# Substitutions in an antibody Fv against a DUF2283 protein

The target is a bacterial DUF2283 domain-containing protein.

Target sequence: MKIEYDKEADALYIQLREAYVSDNIDIEEGITVDLDEKRHIVGIEVLDASKKLSLKDLVNITIENLPIEKVETSTV

Starting Fv: VH: QLQLQESGPGLVKPSETLTLTCTVSGGSISSIFVVYVWIRQPPGKGLEWIGHIYYDGSPNYNPSLKSRVTVSVDTSKNQFSLKLNSVAATDTALYYCARWFGFQSSVPFQIWGQGTLVTVSS VL: QSALTQPASVSGSPGQSITISCTGTSSDDVDLNKVSWYQQHPGKAPELMIYKVSKRPSGVSDRFSGSKSGNTASLTISGLQAEDEADYYCSSTDIEGVVVFGGGTKLTVL

All structures and binding outcomes here are computational predictions, and none has been measured. Each chain is numbered sequentially, with H: and L: marking the binder's heavy and light chains and target residues left unprefixed.

## 1. H:I32E + H:Q110K

H:I32, in CDR-H1, lies against K2, E4, Y13 and Q15, while H:Q110, in CDR-H3, touches E8. Predicted engagement wanes, so the starting design remains the current lead. No reliable pose emerges. A glutamate beside E4 may be repelled, but the two substitutions cannot be separated.

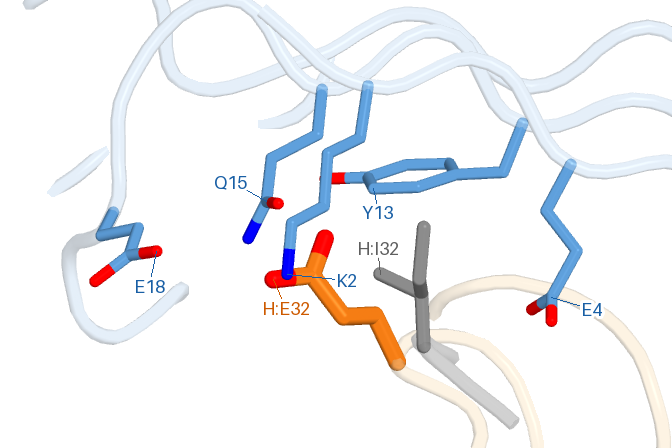
H:I32E laid onto the earlier pose, with the old side chain gray, the new one orange, and target residues including K2, E4 and Y13 blue. Here and below, any dashes link polar atoms that lie close in one sampled model; the text counts only contacts that most of the models share.

## 2. H:I32Y + H:R99E + H:V107I

H:I32 changes along with two CDR-H3 residues: H:R99, salt-bridged to D6, and H:V107, which touches A9 and L47. The combination is predicted to diminish affinity sharply. The pose is uncertain, but reversing a charge next to D6 and E8 is a plausible cause.

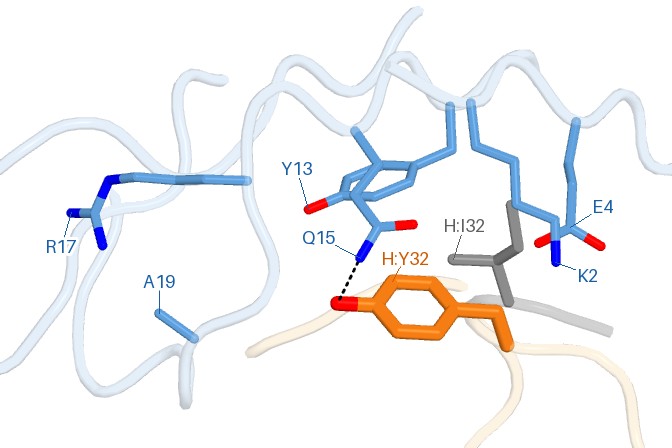
H:I32Y with target K2, E4, Y13 and Q15.

## 3. H:S106Y

H:S106, in CDR-H3, hydrogen-bonds to E45 and touches L47. With tyrosine in place, the modelled binder roughly matches the current lead, which stays. The pose shifts, the ring meets N24, and H:P108 reaches L47, so gains may offset losses.

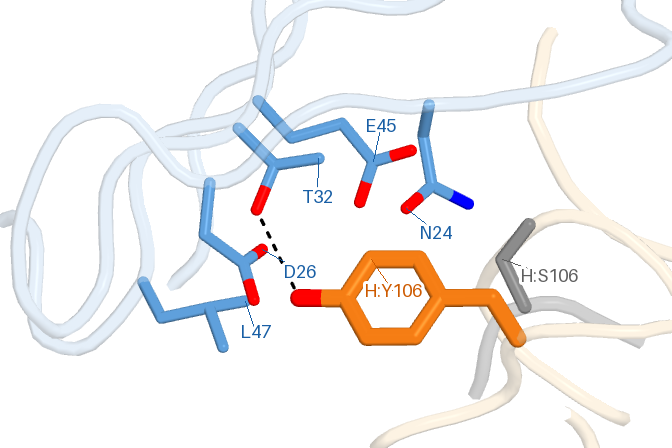
H:S106Y with target N24, E45 and L47, the old binder laid onto the new pose.

## 4. H:I32V + L:K52V

H:I32 rests on the strand residues around Y13, and L:K52, in CDR-L2, pairs with D26. Predicted engagement persists about unchanged, and neither substitution is kept. Valine at H:32 preserves the contacts except Q15, while L:V52 has no steady partner, suggesting that this salt bridge is dispensable.

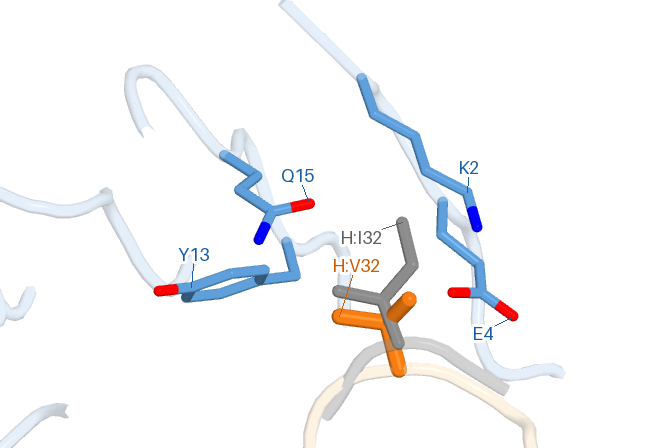
H:I32V with target K2, E4, Y13 and Q15.

## 5. L:K55N

L:K55, in CDR-L2, forms salt bridges with E29 and D48 but sits near the target's K52. Asparagine seems to leave predicted affinity intact and is not adopted. It only grazes E29, so lost attraction may be balanced by relieved repulsion.

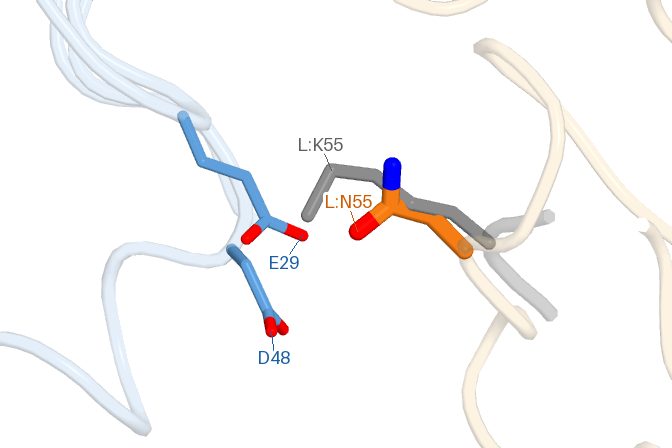
L:K55N with target E29 and D48.

## 6. H:S31M + H:F101Y + H:F109H

H:S31, in CDR-H1, hardly reaches E4. In CDR-H3, H:F101 covers D6, A9, A11, Y13, E45 and L47, while H:F109 has no stable contact. With these substitutions, the binder is predicted to outbind the current lead and replaces it.

In a shifted pose, H:M31 lies along E4 and D6, and H:Y101 retains D6, A9 and A11. H:H109 meets E8 and A9, hydrogen-bonding to the E8 backbone. Fuller coverage of this strand and loop may explain the joint gain.

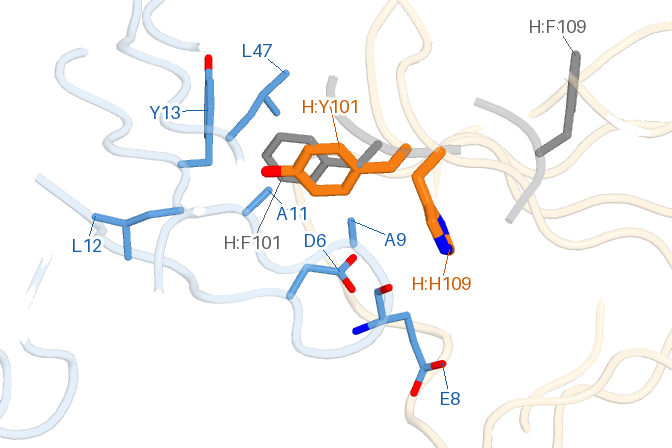
H:F101Y + H:F109H with target D6, E8, A9 and A11.

## 7. H:S106R + H:I111P

H:S106 now grazes N24, and H:I111, at the end of CDR-H3, touches E8. Computed engagement weakens, and the current lead stands. Neither new residue holds a contact, and H:H109 loses its hydrogen bond. Proline may distort the loop's base, although arginine could also contribute.

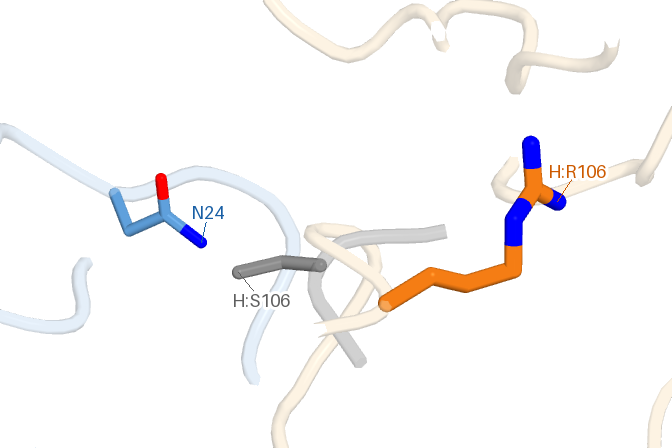
H:S106R with target N24.

## 8. H:Y101E

H:Y101 sits over D6, A9 and A11. Glutamate seems to diminish predicted affinity greatly and is dropped. Its carboxylate lies close to D6, and the H:H109 hydrogen bond disappears. The likely cost is charge repulsion together with lost aromatic packing.

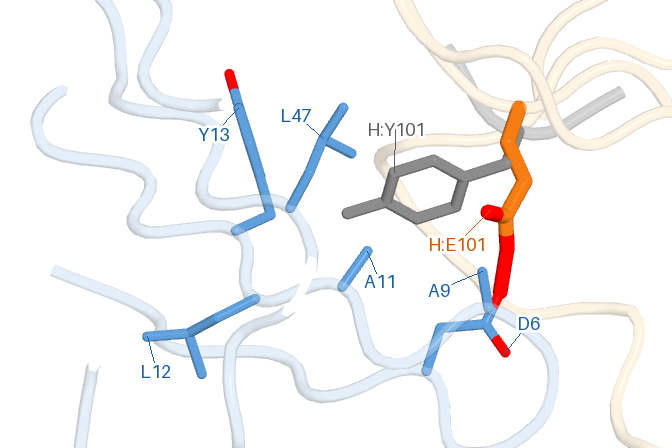
H:Y101E with target D6, A9 and A11.

## 9. H:I111V

H:I111 rests against E8. With valine in place, the binder is expected to outbind the current lead, and the substitution is carried forward. Valine itself has no steady target contact. However, H:Y101 gains a hydrogen bond to D6 and framework residue H:L2 gains a backbone one to E8, while H:H109 loses its own. The benefit is probably indirect, and the contacts do not settle its cause.

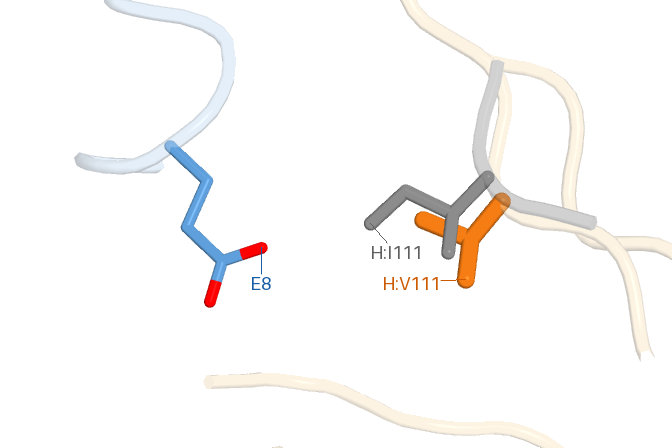
H:I111V with target E8.

## 10. H:M31S + H:G102Y + H:F103L

H:M31 touches E4 and D6. In CDR-H3, H:G102 skims E45, and H:F103 lies on Y13 and V21 with backbone hydrogen bonds to N24 and E45. Predicted engagement falls steeply, and the variant is set aside. The pose moves, those hydrogen bonds vanish, H:S31 only brushes D6, and H:Y102 finds no partner. Replacing a flexible glycine and its aromatic neighbour may reshape the loop.

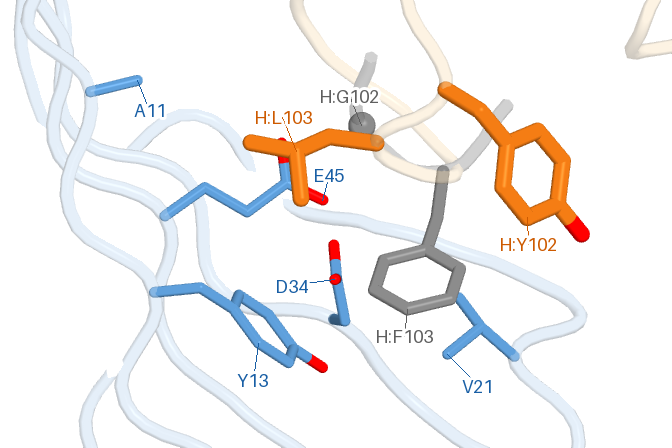
H:G102Y + H:F103L with target Y13, V21 and E45.

## 11. H:Y101K + L:K52T

H:Y101 hydrogen-bonds to D6 and touches A9, while L:K52 engages N24 and D26. The pair is predicted to cut affinity severely and is not kept. Without a dependable pose the cause is unclear, but a positive charge near D6 may be a poor substitute for a ring.

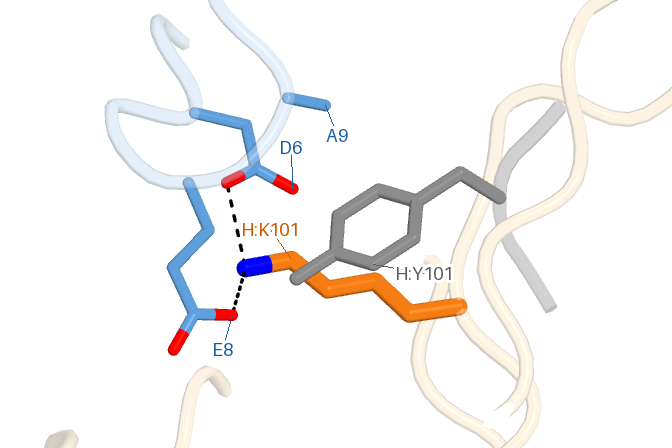
H:Y101K with target D6, E8 and A9.

## 12. H:F33Y + H:S106T

H:F33, in CDR-H1, contacts A11 and Y13 and makes a backbone hydrogen bond to E4. H:S106 hydrogen-bonds to E45. With both changed, the modelled binder falls far short of the current lead. Yet H:Y33 hydrogen-bonds to D34 and E45, and H:T106 to N24. These bonds perhaps fail to repay contacts lost by H:Y101 and H:F103.

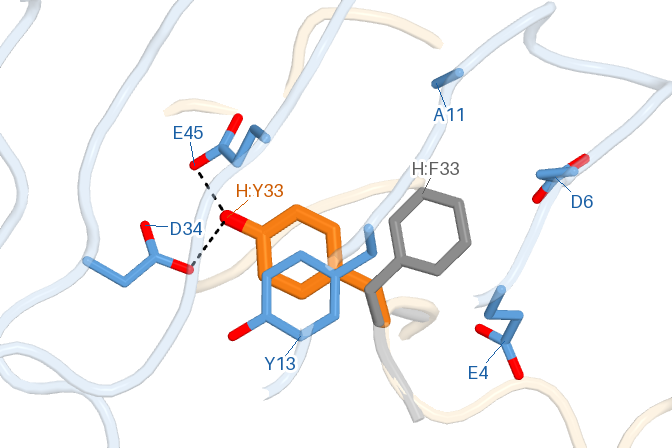
H:F33Y with target Y13, D34 and E45.

## 13. H:M31S

H:M31 lies along E4 and D6. Predicted engagement declines on reverting it, so methionine stays. Serine hydrogen-bonds to E4, but the packing goes, as does the bond from H:Y101 to D6. This isolated change suggests that methionine's reach is worth more here than a short polar contact.

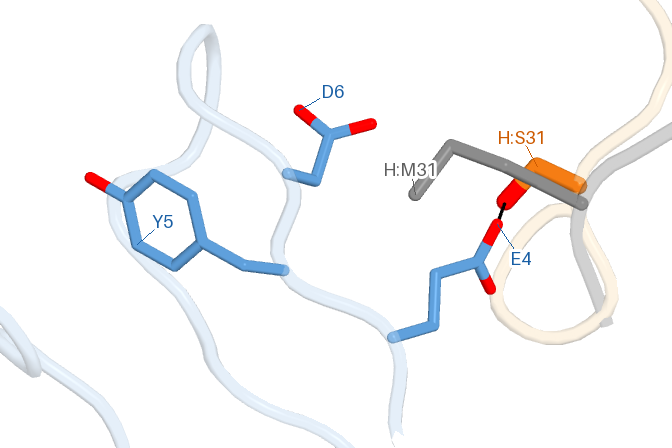
H:M31S with target E4, Y5 and D6.

## 14. H:H109D + L:K34R + L:Y51L

H:H109 contacts E8 and A9, L:K34 in CDR-L1 pairs with D23, and framework residue L:Y51 grazes L47. The set seems to lower computed affinity greatly and is discarded. Aspartate keeps only A9, arginine trades the salt bridge for a hydrogen bond to the S22 backbone, and leucine has no lasting contact. Negative charge near E8 may be part of the penalty.

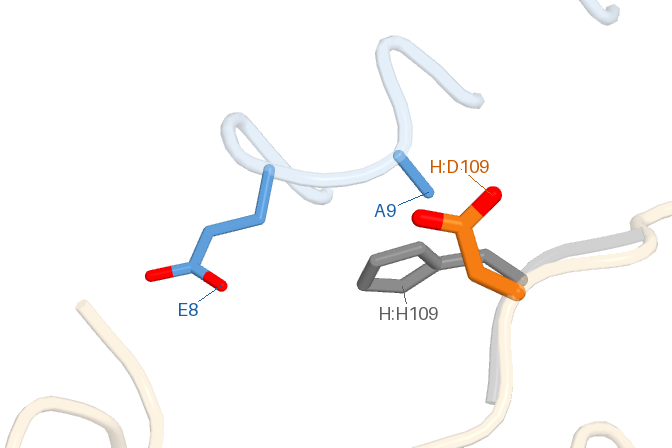
H:H109D with target E8 and A9.

## 15. H:S30D + H:Y101N + L:G97D

H:S30 in CDR-H1 and L:G97 in CDR-L3 lightly touch E4 and Y20, respectively, while H:Y101 covers D6 and A9. With these substitutions, the binder is predicted to underperform the current lead. The aspartates remain peripheral. Asparagine preserves the hydrogen bond to D6 without the packing, which hints that the ring matters.

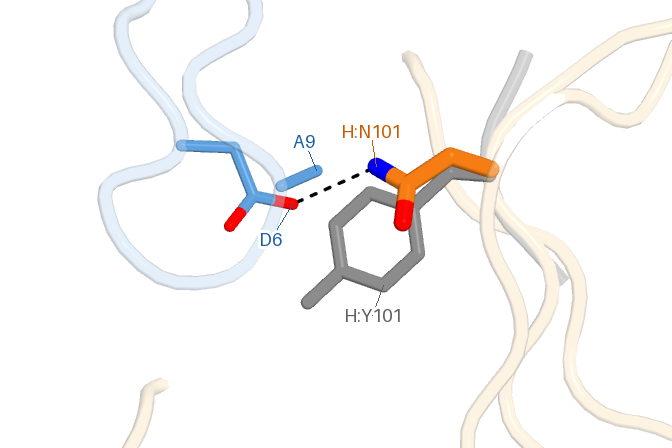
H:Y101N with target D6 and A9.

## 16. H:F33H + H:S58E

H:F33 rests on A11 and Y13, while H:S58, in CDR-H2, has no steady contact. Predicted engagement intensifies, and this variant becomes the current lead. Histidine keeps Y13 and hydrogen-bonds to E45, whereas H:E58 has no stable partner. H:Y101 exchanges its D6 hydrogen bond for packing against A11 and E45. Since tyrosine at H:33 also bonded to E45, histidine's smaller size may matter, but neither was tested alone.

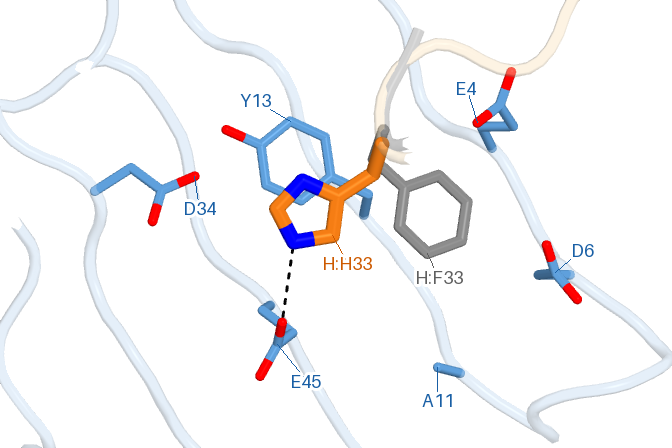
H:F33H with target A11, Y13 and E45.

## 17. H:R99K + H:Y101S

H:R99 pairs with D6, and H:Y101 covers D6, A9, A11 and E45. The pair is predicted to diminish affinity sharply and is not retained. Lysine forms salt bridges with D6 and E8, and serine hydrogen-bonds to D6, so lost ring packing is the likelier cause.

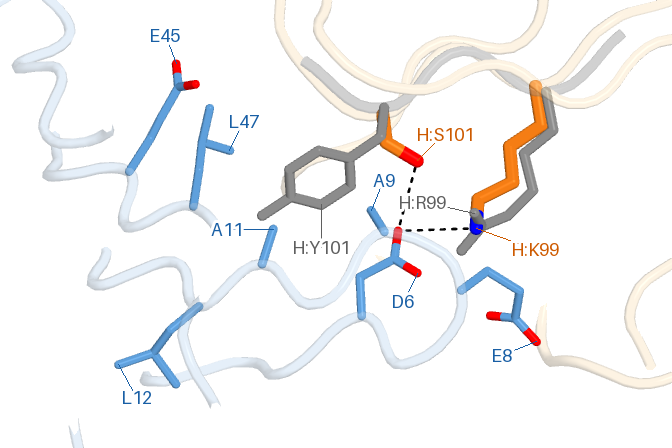
H:R99K + H:Y101S with target D6, E8, A9 and A11.

## What the predictions favor

The best design is variant 16, predicted to bind far better than the start. It carries H:S31M + H:F33H + H:S58E + H:F101Y + H:F109H + H:I111V.

Final Fv: VH: QLQLQESGPGLVKPSETLTLTCTVSGGSISMIHVVYVWIRQPPGKGLEWIGHIYYDGEPNYNPSLKSRVTVSVDTSKNQFSLKLNSVAATDTALYYCARWYGFQSSVPHQVWGQGTLVTVSS VL: QSALTQPASVSGSPGQSITISCTGTSSDDVDLNKVSWYQQHPGKAPELMIYKVSKRPSGVSDRFSGSKSGNTASLTISGLQAEDEADYYCSSTDIEGVVVFGGGTKLTVL

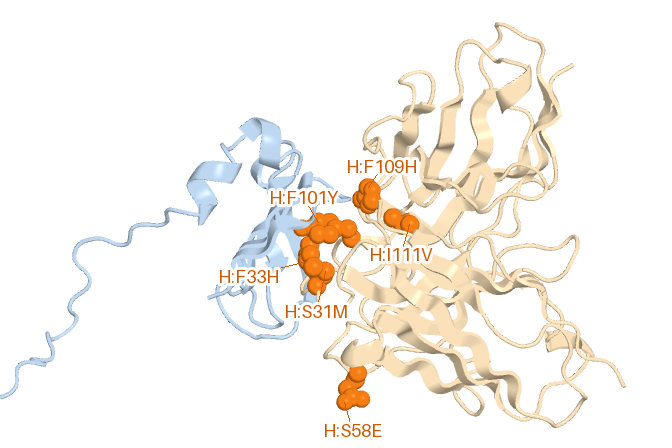
The final complex, with the target pale blue, the binder pale orange, and side chains that differ from the start as orange spheres.

Although this surface is acidic, the predictions favor covering it with well-fitted side chains. The clearest preference is for an aromatic ring at H:101, over D6, A9 and A11, since every variant lacking one fares worse. They also favor methionine at H:31 along E4 and D6, a branched aliphatic residue at H:32 against K2 and Y13, and valine at H:111 at the base of CDR-H3.

Combined substitutions give more tentative support to compact polar rings at H:33 and H:109, facing E45 and the E8 loop. The same holds for a positive charge at H:99 beside D6, and for keeping H:G102 and H:F103, whose ring covers V21 to D23. The CDR-L2 salt bridges appear less important, at least in the starting pose.

The predictions argue against acidic residues at H:101 and probably at H:32, H:99 and H:109, all of which face target carboxylates. They also discourage shrinking H:31 or H:101 to a short polar residue, even one that makes a hydrogen bond.